Substitutions in a minibinder against a Halieaceae integrating conjugative element protein

The site posed a mixed chemical problem: a binder had to cover helices bearing nonpolar side chains, satisfy the backbone of a strand edge, and accommodate charged residues nearby. The target was a TIGR03757 family integrating conjugative element protein from Halieaceae, and the binder was a 76-residue minibinder.

Target sequence: MSPGAYVMRSALFFLLYIHTLAAQAAEGTVWVFTADRLPPLQHVDQADRLFVLDHADNALRRLSFPHPGSEAAARDKALLIIQSPRGQAAIARMRQSAEATTVAWMHGIEKLPAILVDEQYVVYGVFDVAAAVDQIARYRDAR

Starting binder: SSEDLEEVPEFLKEGYSKKIEKNSKKYGDNYPEQAAVKPRKISEEKLKELAKAIREGRKEGKSNEEILEELDEIAK

Predicted starting complex, target first:
Amino acid sequence: MSPGAYVMRSALFFLLYIHTLAAQAAEGTVWVFTADRLPPLQHVDQADRLFVLDHADNALRRLSFPHPGSEAAARDKALLIIQSPRGQAAIARMRQSAEATTVAWMHGIEKLPAILVDEQYVVYGVFDVAAAVDQIARYRDAR
Amino acid sequence: SSEDLEEVPEFLKEGYSKKIEKNSKKYGDNYPEQAAVKPRKISEEKLKELAKAIREGRKEGKSNEEILEELDEIAK
Repeated sequence: MSPGAYVMRSALFFLLYIHTLAAQAAEGTVWVFTADRLPPLQHVDQADRLFVLDHADNALRRLSFPHPGSEAAARDKALLIIQSPRGQAAIARMRQSAEATTVAWMHGIEKLPAILVDEQYVVYGVFDVAAAVDQIARYRDAR
Repeated sequence: SSEDLEEVPEFLKEGYSKKIEKNSKKYGDNYPEQAAVKPRKISEEKLKELAKAIREGRKEGKSNEEILEELDEIAK
């Protein structure tokens, strides 16, 4: 995949993501924002979407190789790595991390962990998704 | 351009993500905190504005925090 095609795919993903997000009315949804470096969350199975914001150890950085003596050899080697299962997994993790960061910023997330209900009510610093959902439900019922 | 559109997510990963990770290290065992949030609405034109602010802020030597404040104003 050429660099221009990769750049175009990333930009298209961002535009489609913004459009899809605006079209998804978030009734009855639970979104969880966390990082791999944080302690595990409990009851994550109750989340409709999980956003992991850390860099996942810069997975593509770990796929680097010595530069061969020619441009053609370098391009062929890069294509093999990108097409490999390990290379594709690294690309997917980087995409997921970039998506998670963008979604968090678009919703005003200020710290982790964050549990966001209906794109409207957030609880910070609770590591049990079920407890956070209950907390938000009680908050909404008392209004 | 497509380079403009990539610049915003890359900056957010560099600047914003590190900010909220730092904030997360500050709270201890004693935090639930509740808040209300509202999703930003970002048009294609707004996205280009955000990318321009990042590029110009970097040329002027602004910190990531200063640039983030400008992005927050643009996306208000």

Nothing was measured: all structures were predicted, and each effect on binding was a computational judgement of the modelled interface.

In the starting model, the binder's first helix laid L12 and Y16 against target W105, and I20 against target L53, E110 and L112. Binder residues 33 to 37 formed a strand paired with target Q120, V122 and Y124, while the following loop and helices made further contacts around target W105. Each variant was made from, and compared with, the best design at that point, called the parent sequence.

1. Y31G removed a binder loop tyrosine that had only grazed target K111, Y124 and G125. The modelled interface improved, and the variant became the parent sequence. G31 kept a faint contact with Y124, while binder K13 settled against target S97 and binder Q34 against target V123. Some contacts of binder L5 and Y16 were lost. These shifts gave no clear explanation, although glycine may have eased the turn into the binder's strand.

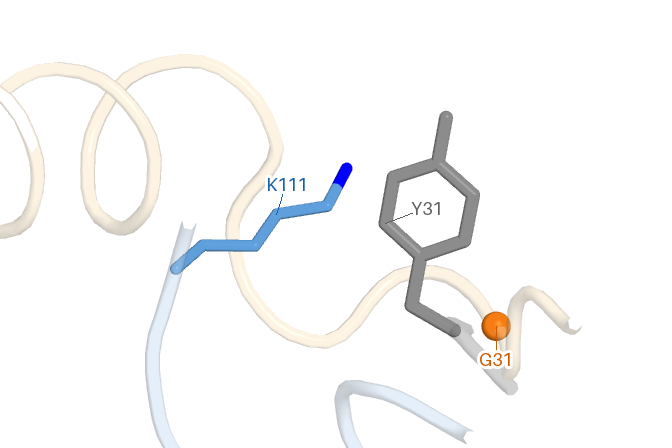
Y31G near target K111, with the old side chain in gray, the new one in orange and the target in blue. The close-ups each come from a single predicted structure, whose polar contacts are dashed; the description keeps to bonds found in a majority of the models.

2. Q34F replaced a strand glutamine that lay against target V123 and Y139. It was predicted to strengthen binding and was carried forward with Y31G. F34 retained those neighbours and also reached target Q135 and I136, and binder Y16 recovered hydrogen bonds to the backbone of target A104 and W105. The ring probably suited this largely nonpolar patch better than a polar amide did.

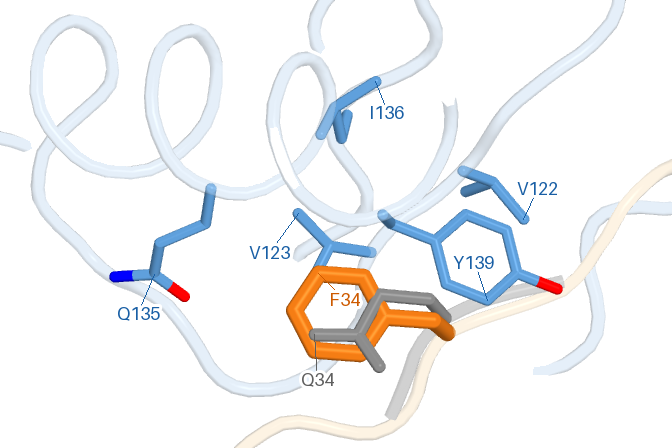
Q34F among target V122, V123, Q135, I136 and Y139.

3. A75F enlarged an alanine in the binder's third helix that rested on target W105. The modelled interface was essentially unchanged, so the parent sequence stayed. F75 also met W105, but binder D72 lost its hydrogen bond to that residue, and binder Y16 its bonds to the backbone of target A104 and W105. The extra bulk found no new partner.

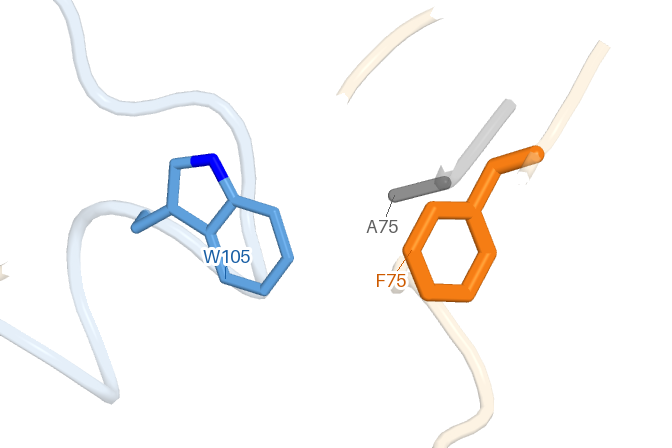
A75F beside target W105.

4. L12F+E21D+E33D changed a leucine lying on target W105 and glutamates that formed salt bridges with target R37 and K111, respectively. The modelled interface deteriorated, and the variant was dropped. F12 contacted target T101, T102 and W105, both aspartates kept their salt bridges, and D33 remained paired with target Y124. Binder Y16 lost its bonds to target A104 and W105, but that had been tolerated in variant 3. The contacts therefore did not identify which substitution was responsible.

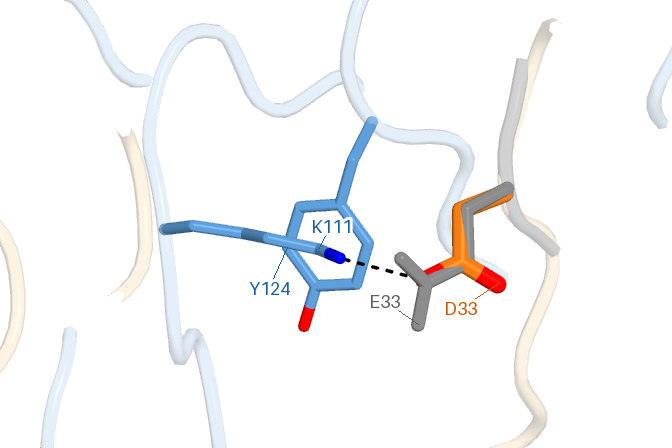
E33D with target K111 and Y124.

5. L12Y+S24Y+V37M altered the leucine on target W105, a serine hydrogen-bonded to the backbone of target L112, and a strand valine paired with target Q120. The combination was predicted to weaken binding greatly and was discarded. The binder could no longer be placed reliably, so no new contacts could be read. All three side chains had grown, which made crowding plausible without implicating any one of them.

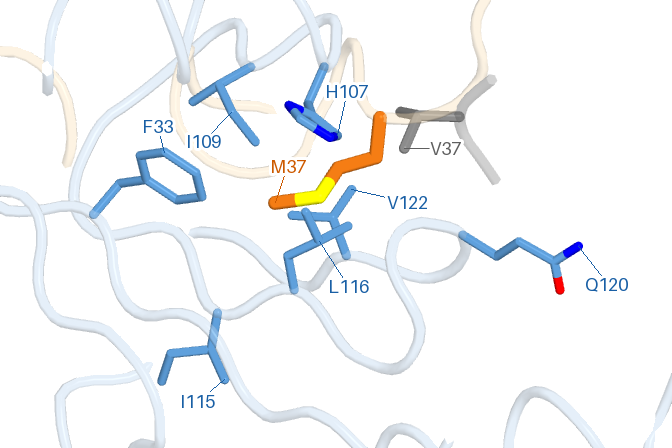
V37M, overlaid on the parent's pose, near target H107, I109, L116, Q120 and V122.

6. S2Q lengthened a serine near the binder's N terminus that had no stable contact with the target. Predicted binding stayed about level, and the substitution was not kept. Q2 formed a hydrogen bond to the backbone of target R9, and binder Y27 exchanged its contact with target G125 for a bond to target K111. A peripheral hydrogen bond, competing with water, probably added little.

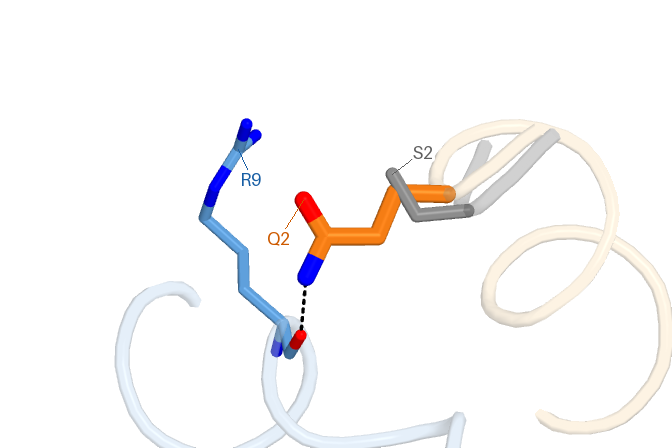
S2Q next to target R9.

7. L12K put lysine in place of the first-helix leucine that rested on target W105. The modelled interface deteriorated sharply, and leucine was retained. No dependable binding geometry emerged. Because the substitution was made alone, it showed that position 12 was sensitive, most likely because a charged group was costly to bury against the tryptophan.

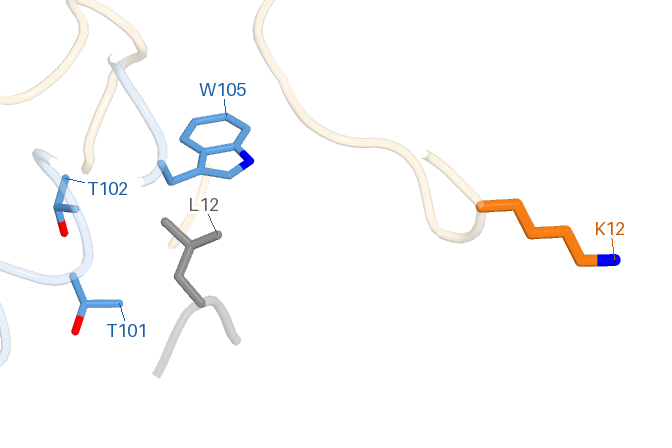
L12K, overlaid on the parent's pose, with target T101, T102 and W105.

8. F34I exchanged the ring lying against target V123, Q135, I136 and Y139 for a branched aliphatic side chain. There was no appreciable change in predicted binding, and F34 stayed. I34 held the same neighbours except I136. This suggested that the patch needed nonpolar bulk more than an aromatic ring as such.

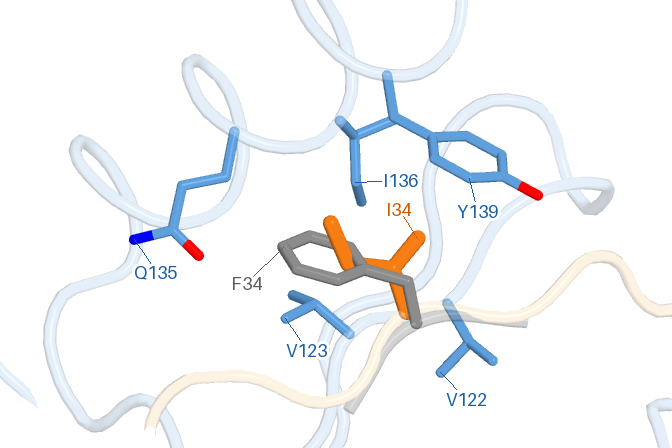
F34I among target V122, V123, Q135, I136 and Y139.

9. Y16F+E21Q+A35F involved both helix and strand. Binder Y16 had contacted target T101, A104 and W105 and hydrogen-bonded to the backbone of A104, W105 and I109; binder E21 had formed a salt bridge with target R37; and binder A35 had paired with target V122. The modelled interface held steady, and the parent sequence was retained. F16 stayed on A104 and W105 without the hydrogen bonds, Q21 only brushed target R37 and D54, and F35 kept its pairing while adding contact with target Y124. Either the lost polar interactions mattered little or the new packing offset them.

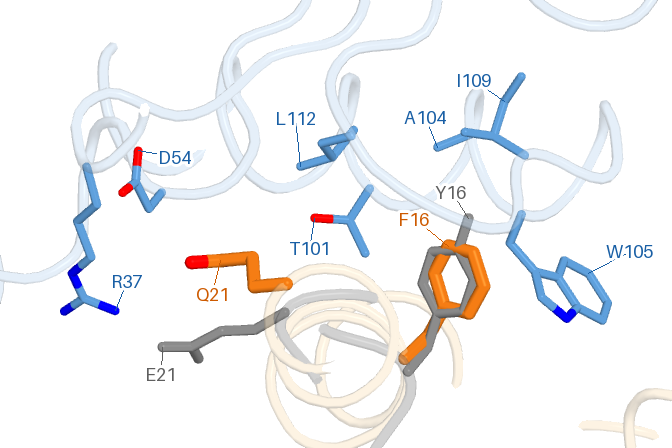
Y16F+E21Q with target R37, D54, T101, A104, W105 and I109.

10. A36L extended a strand alanine that touched target Y121. It was predicted neither to strengthen nor to weaken binding and was not adopted. L36 reached target R143 as well as Y121. A hydrocarbon could not complement the arginine's charge, which may explain why the added contact brought no benefit.

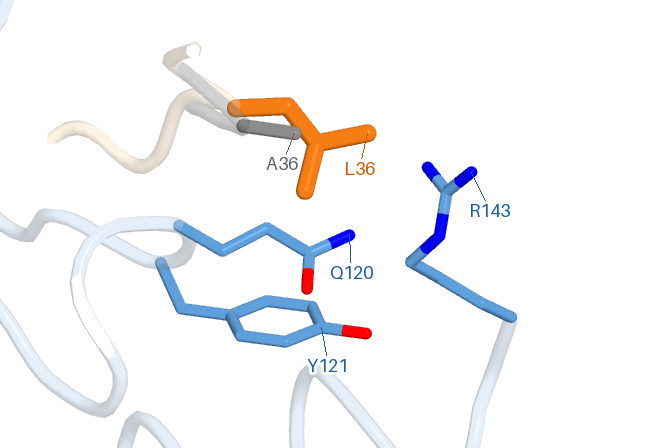
A36L near target Q120, Y121 and R143.

11. I20F replaced a first-helix isoleucine seated against the target loop of E110, K111 and L112. A large weakening of binding was predicted, and the variant was rejected. F20 nevertheless kept those contacts and added target L53, A104 and I109, while binder Y16 lost its bonds to target A104 and W105, and binder K13 its bond to target L53. The contacts did not readily explain so large an effect, though the ring may have been too bulky for the helix to sit properly.

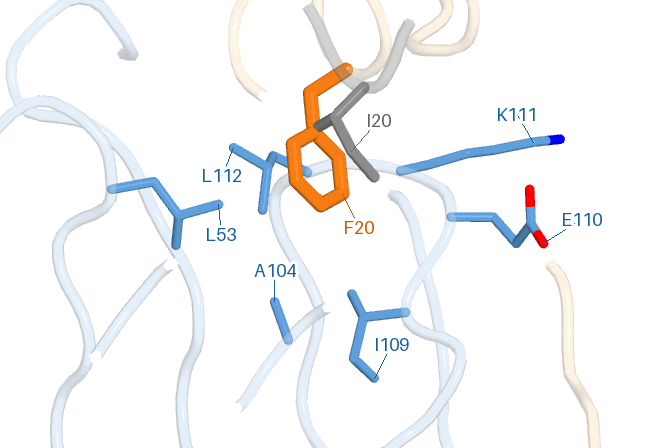
I20F among target L53, A104, I109, E110, K111 and L112.

12. F34G removed the side chain that covered target V123, Q135, I136 and Y139. The modelled interface deteriorated severely, so the parent sequence stood. G34 only skimmed target V122, V123 and Y139, and the adjacent binder E33 lost its salt bridge to target K111 and its backbone pairing with target Y124. Glycine probably both uncovered the patch and loosened the strand.

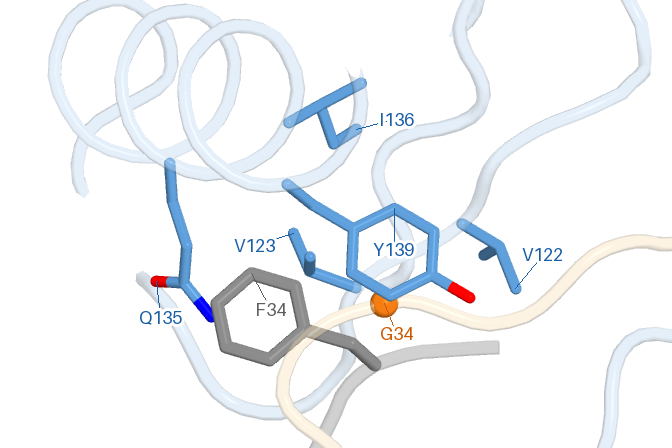
F34G with target V122, V123, Q135, I136 and Y139.

13. E6Q neutralised a first-helix glutamate in marginal contact with target M8. Predicted binding was much the same, and E6 was kept. Q6 made an equally slight contact with target V7, and binder K13 lost its salt bridge to target D57. The charge at position 6 appeared to matter little.

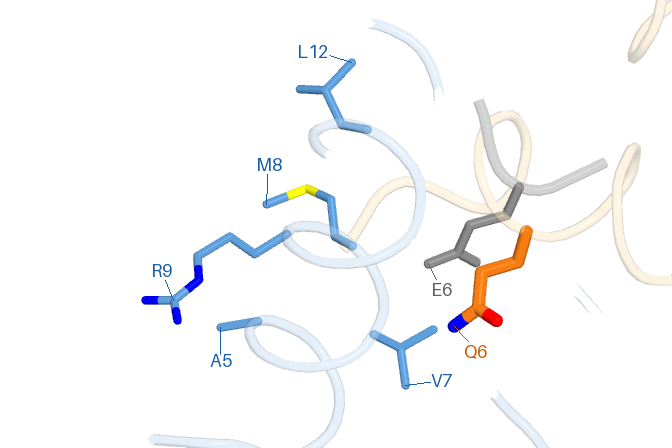
E6Q near target V7, M8 and R9.

14. A75N placed an amide where alanine had rested on target W105. The substitution was predicted to weaken binding and was set aside. N75 still contacted W105, while binder Y16 lost its bond to that residue's backbone. Since phenylalanine had been tolerated at position 75, polarity was a likelier cause than size.

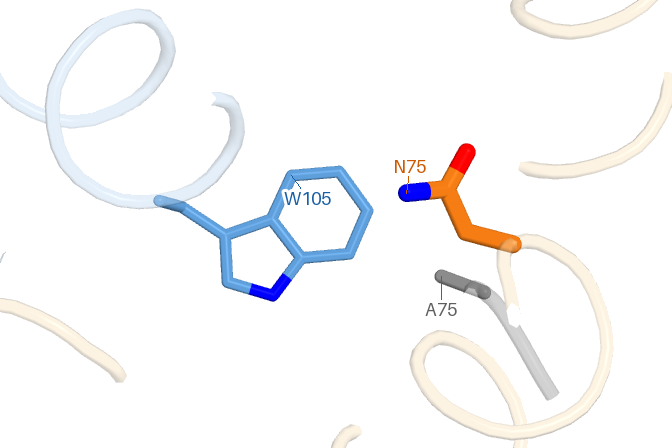
A75N beside target W105.

15. S2L made position 2 nonpolar, replacing the serine that lacked a steady target partner. The modelled interface neither improved nor deteriorated, leaving the parent sequence in place. L2 lightly touched target R9 and A11, binder L5 gained contact with A11, and binder K13 lost its bond to target L53. Together with S2Q, this suggested that the tip of the helix contributed little.

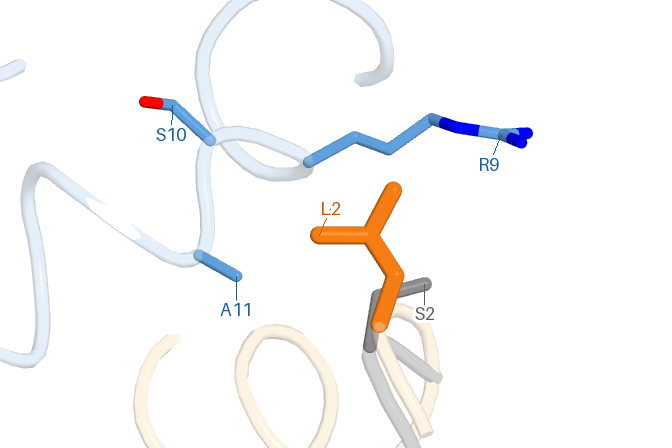
S2L near target R9, S10 and A11.

16. Y16R+E33Y+F34N changed the tyrosine on target T101, A104 and W105, the glutamate engaging target K111 and Y124, and the phenylalanine on the patch around target V123. Binding was predicted to weaken drastically, and none of the substitutions was kept. The binder had no reliable placement. A charge beside W105, a lost salt bridge and a polar group on the nonpolar patch could each have contributed, but their effects could not be separated.

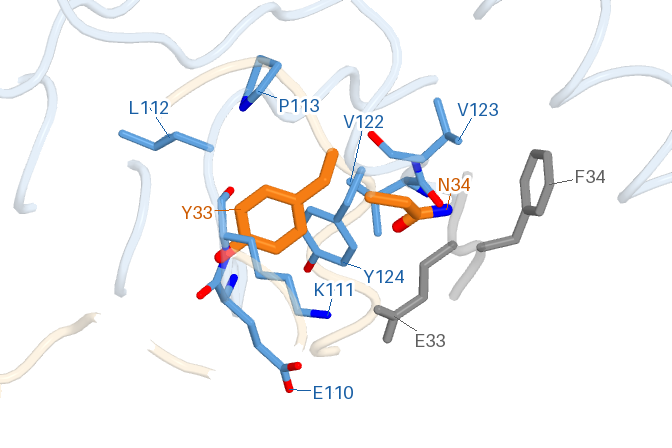
E33Y+F34N, overlaid on the parent's pose, near target K111, V122, V123 and Y124.

17. E10W+I20S+P39K replaced a glutamate without a regular target contact, the isoleucine against target E110, K111 and L112, and a loop proline on target H107. The modelled interface deteriorated greatly, and the variant was dropped. The binder shifted position: S20 had no lasting contact, W10 grazed target L38, and K39 remained on H107. Binder L12 left target W105, and binder K13 lost its salt bridge to target D57. Loss of the isoleucine's packing may have freed the helix, although that substitution was not tested alone.

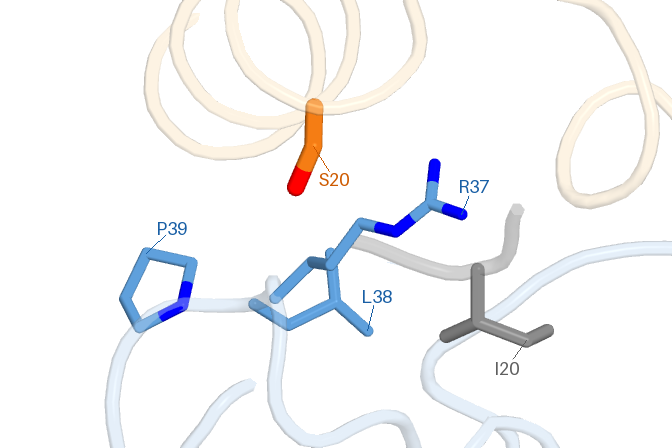
I20S, with the parent binder overlaid on the variant's pose, near target R37, L38 and P39.

18. P9M+S17P+A36E changed a proline and a serine in the first helix, which had lightly touched target T102 and T101, respectively, and the strand alanine on target Y121. The modelled interface improved, and the variant became the parent sequence. M9 lay against target F14, A98, E99 and T102, and P17 against T101. E36 kept the Y121 contact and formed a salt bridge with target R143, which leucine had been unable to do. Broader helix packing and charge pairing were both plausible contributors, but no substitution could be credited individually.

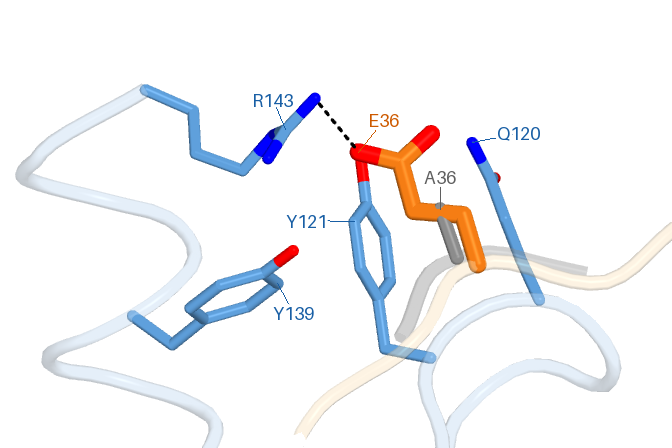
A36E with target Q120, Y121, Y139 and R143.

The best design overall was variant 18, which carried P9M+S17P+Y31G+Q34F+A36E relative to the start. Its interface was modelled with confidence, and its predicted binding was far stronger than that of the starting binder.

Final binder: SSEDLEEVMEFLKEGYPKKIEKNSKKYGDNGPEFAEVKPRKISEEKLKELAKAIREGRKEGKSNEEILEELDEIAK

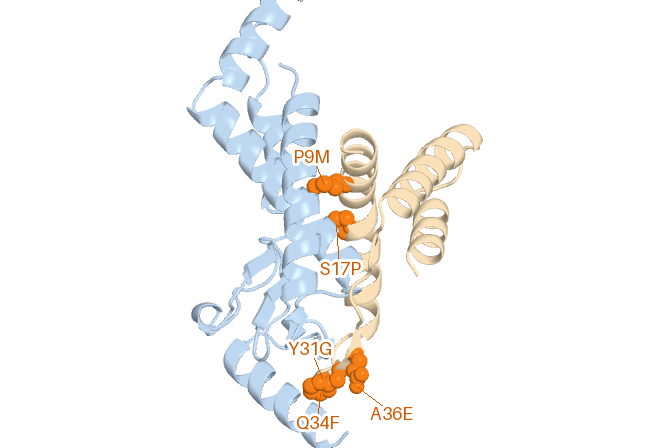
The final complex, with the target in pale blue, the binder in pale orange and the side chains that differ from the start as orange spheres.

Taken together, the predictions favored a binder that combined a closely fitted helix near target W105 with a strand paired to target Q120, V122 and Y124. On the helix they favored leucine at position 12 against W105 and isoleucine at 20 against the target loop from E110 to L112. The best design kept an aromatic ring at 16, whose hydrogen bonds to target A104 and W105 came and went without tracking the outcome. Binder position 75, also on W105, accepted a small or a large nonpolar residue.

On the strand, the predictions favored a substantial hydrophobic side chain at 34, either phenylalanine or isoleucine, with glycine rather than tyrosine at 31 in the preceding loop. Glutamate at 33 remained paired with target K111. Glutamate at 36, facing target R143, was favored as part of a set with methionine at 9 and proline at 17.

The predictions disfavored lysine at 12, asparagine at 75, phenylalanine at 20 and glycine at 34, and were indifferent to the substitutions made at 2 and 6. Added contacts alone were not enough: the favored side chains matched the size and polarity of the target surface they faced.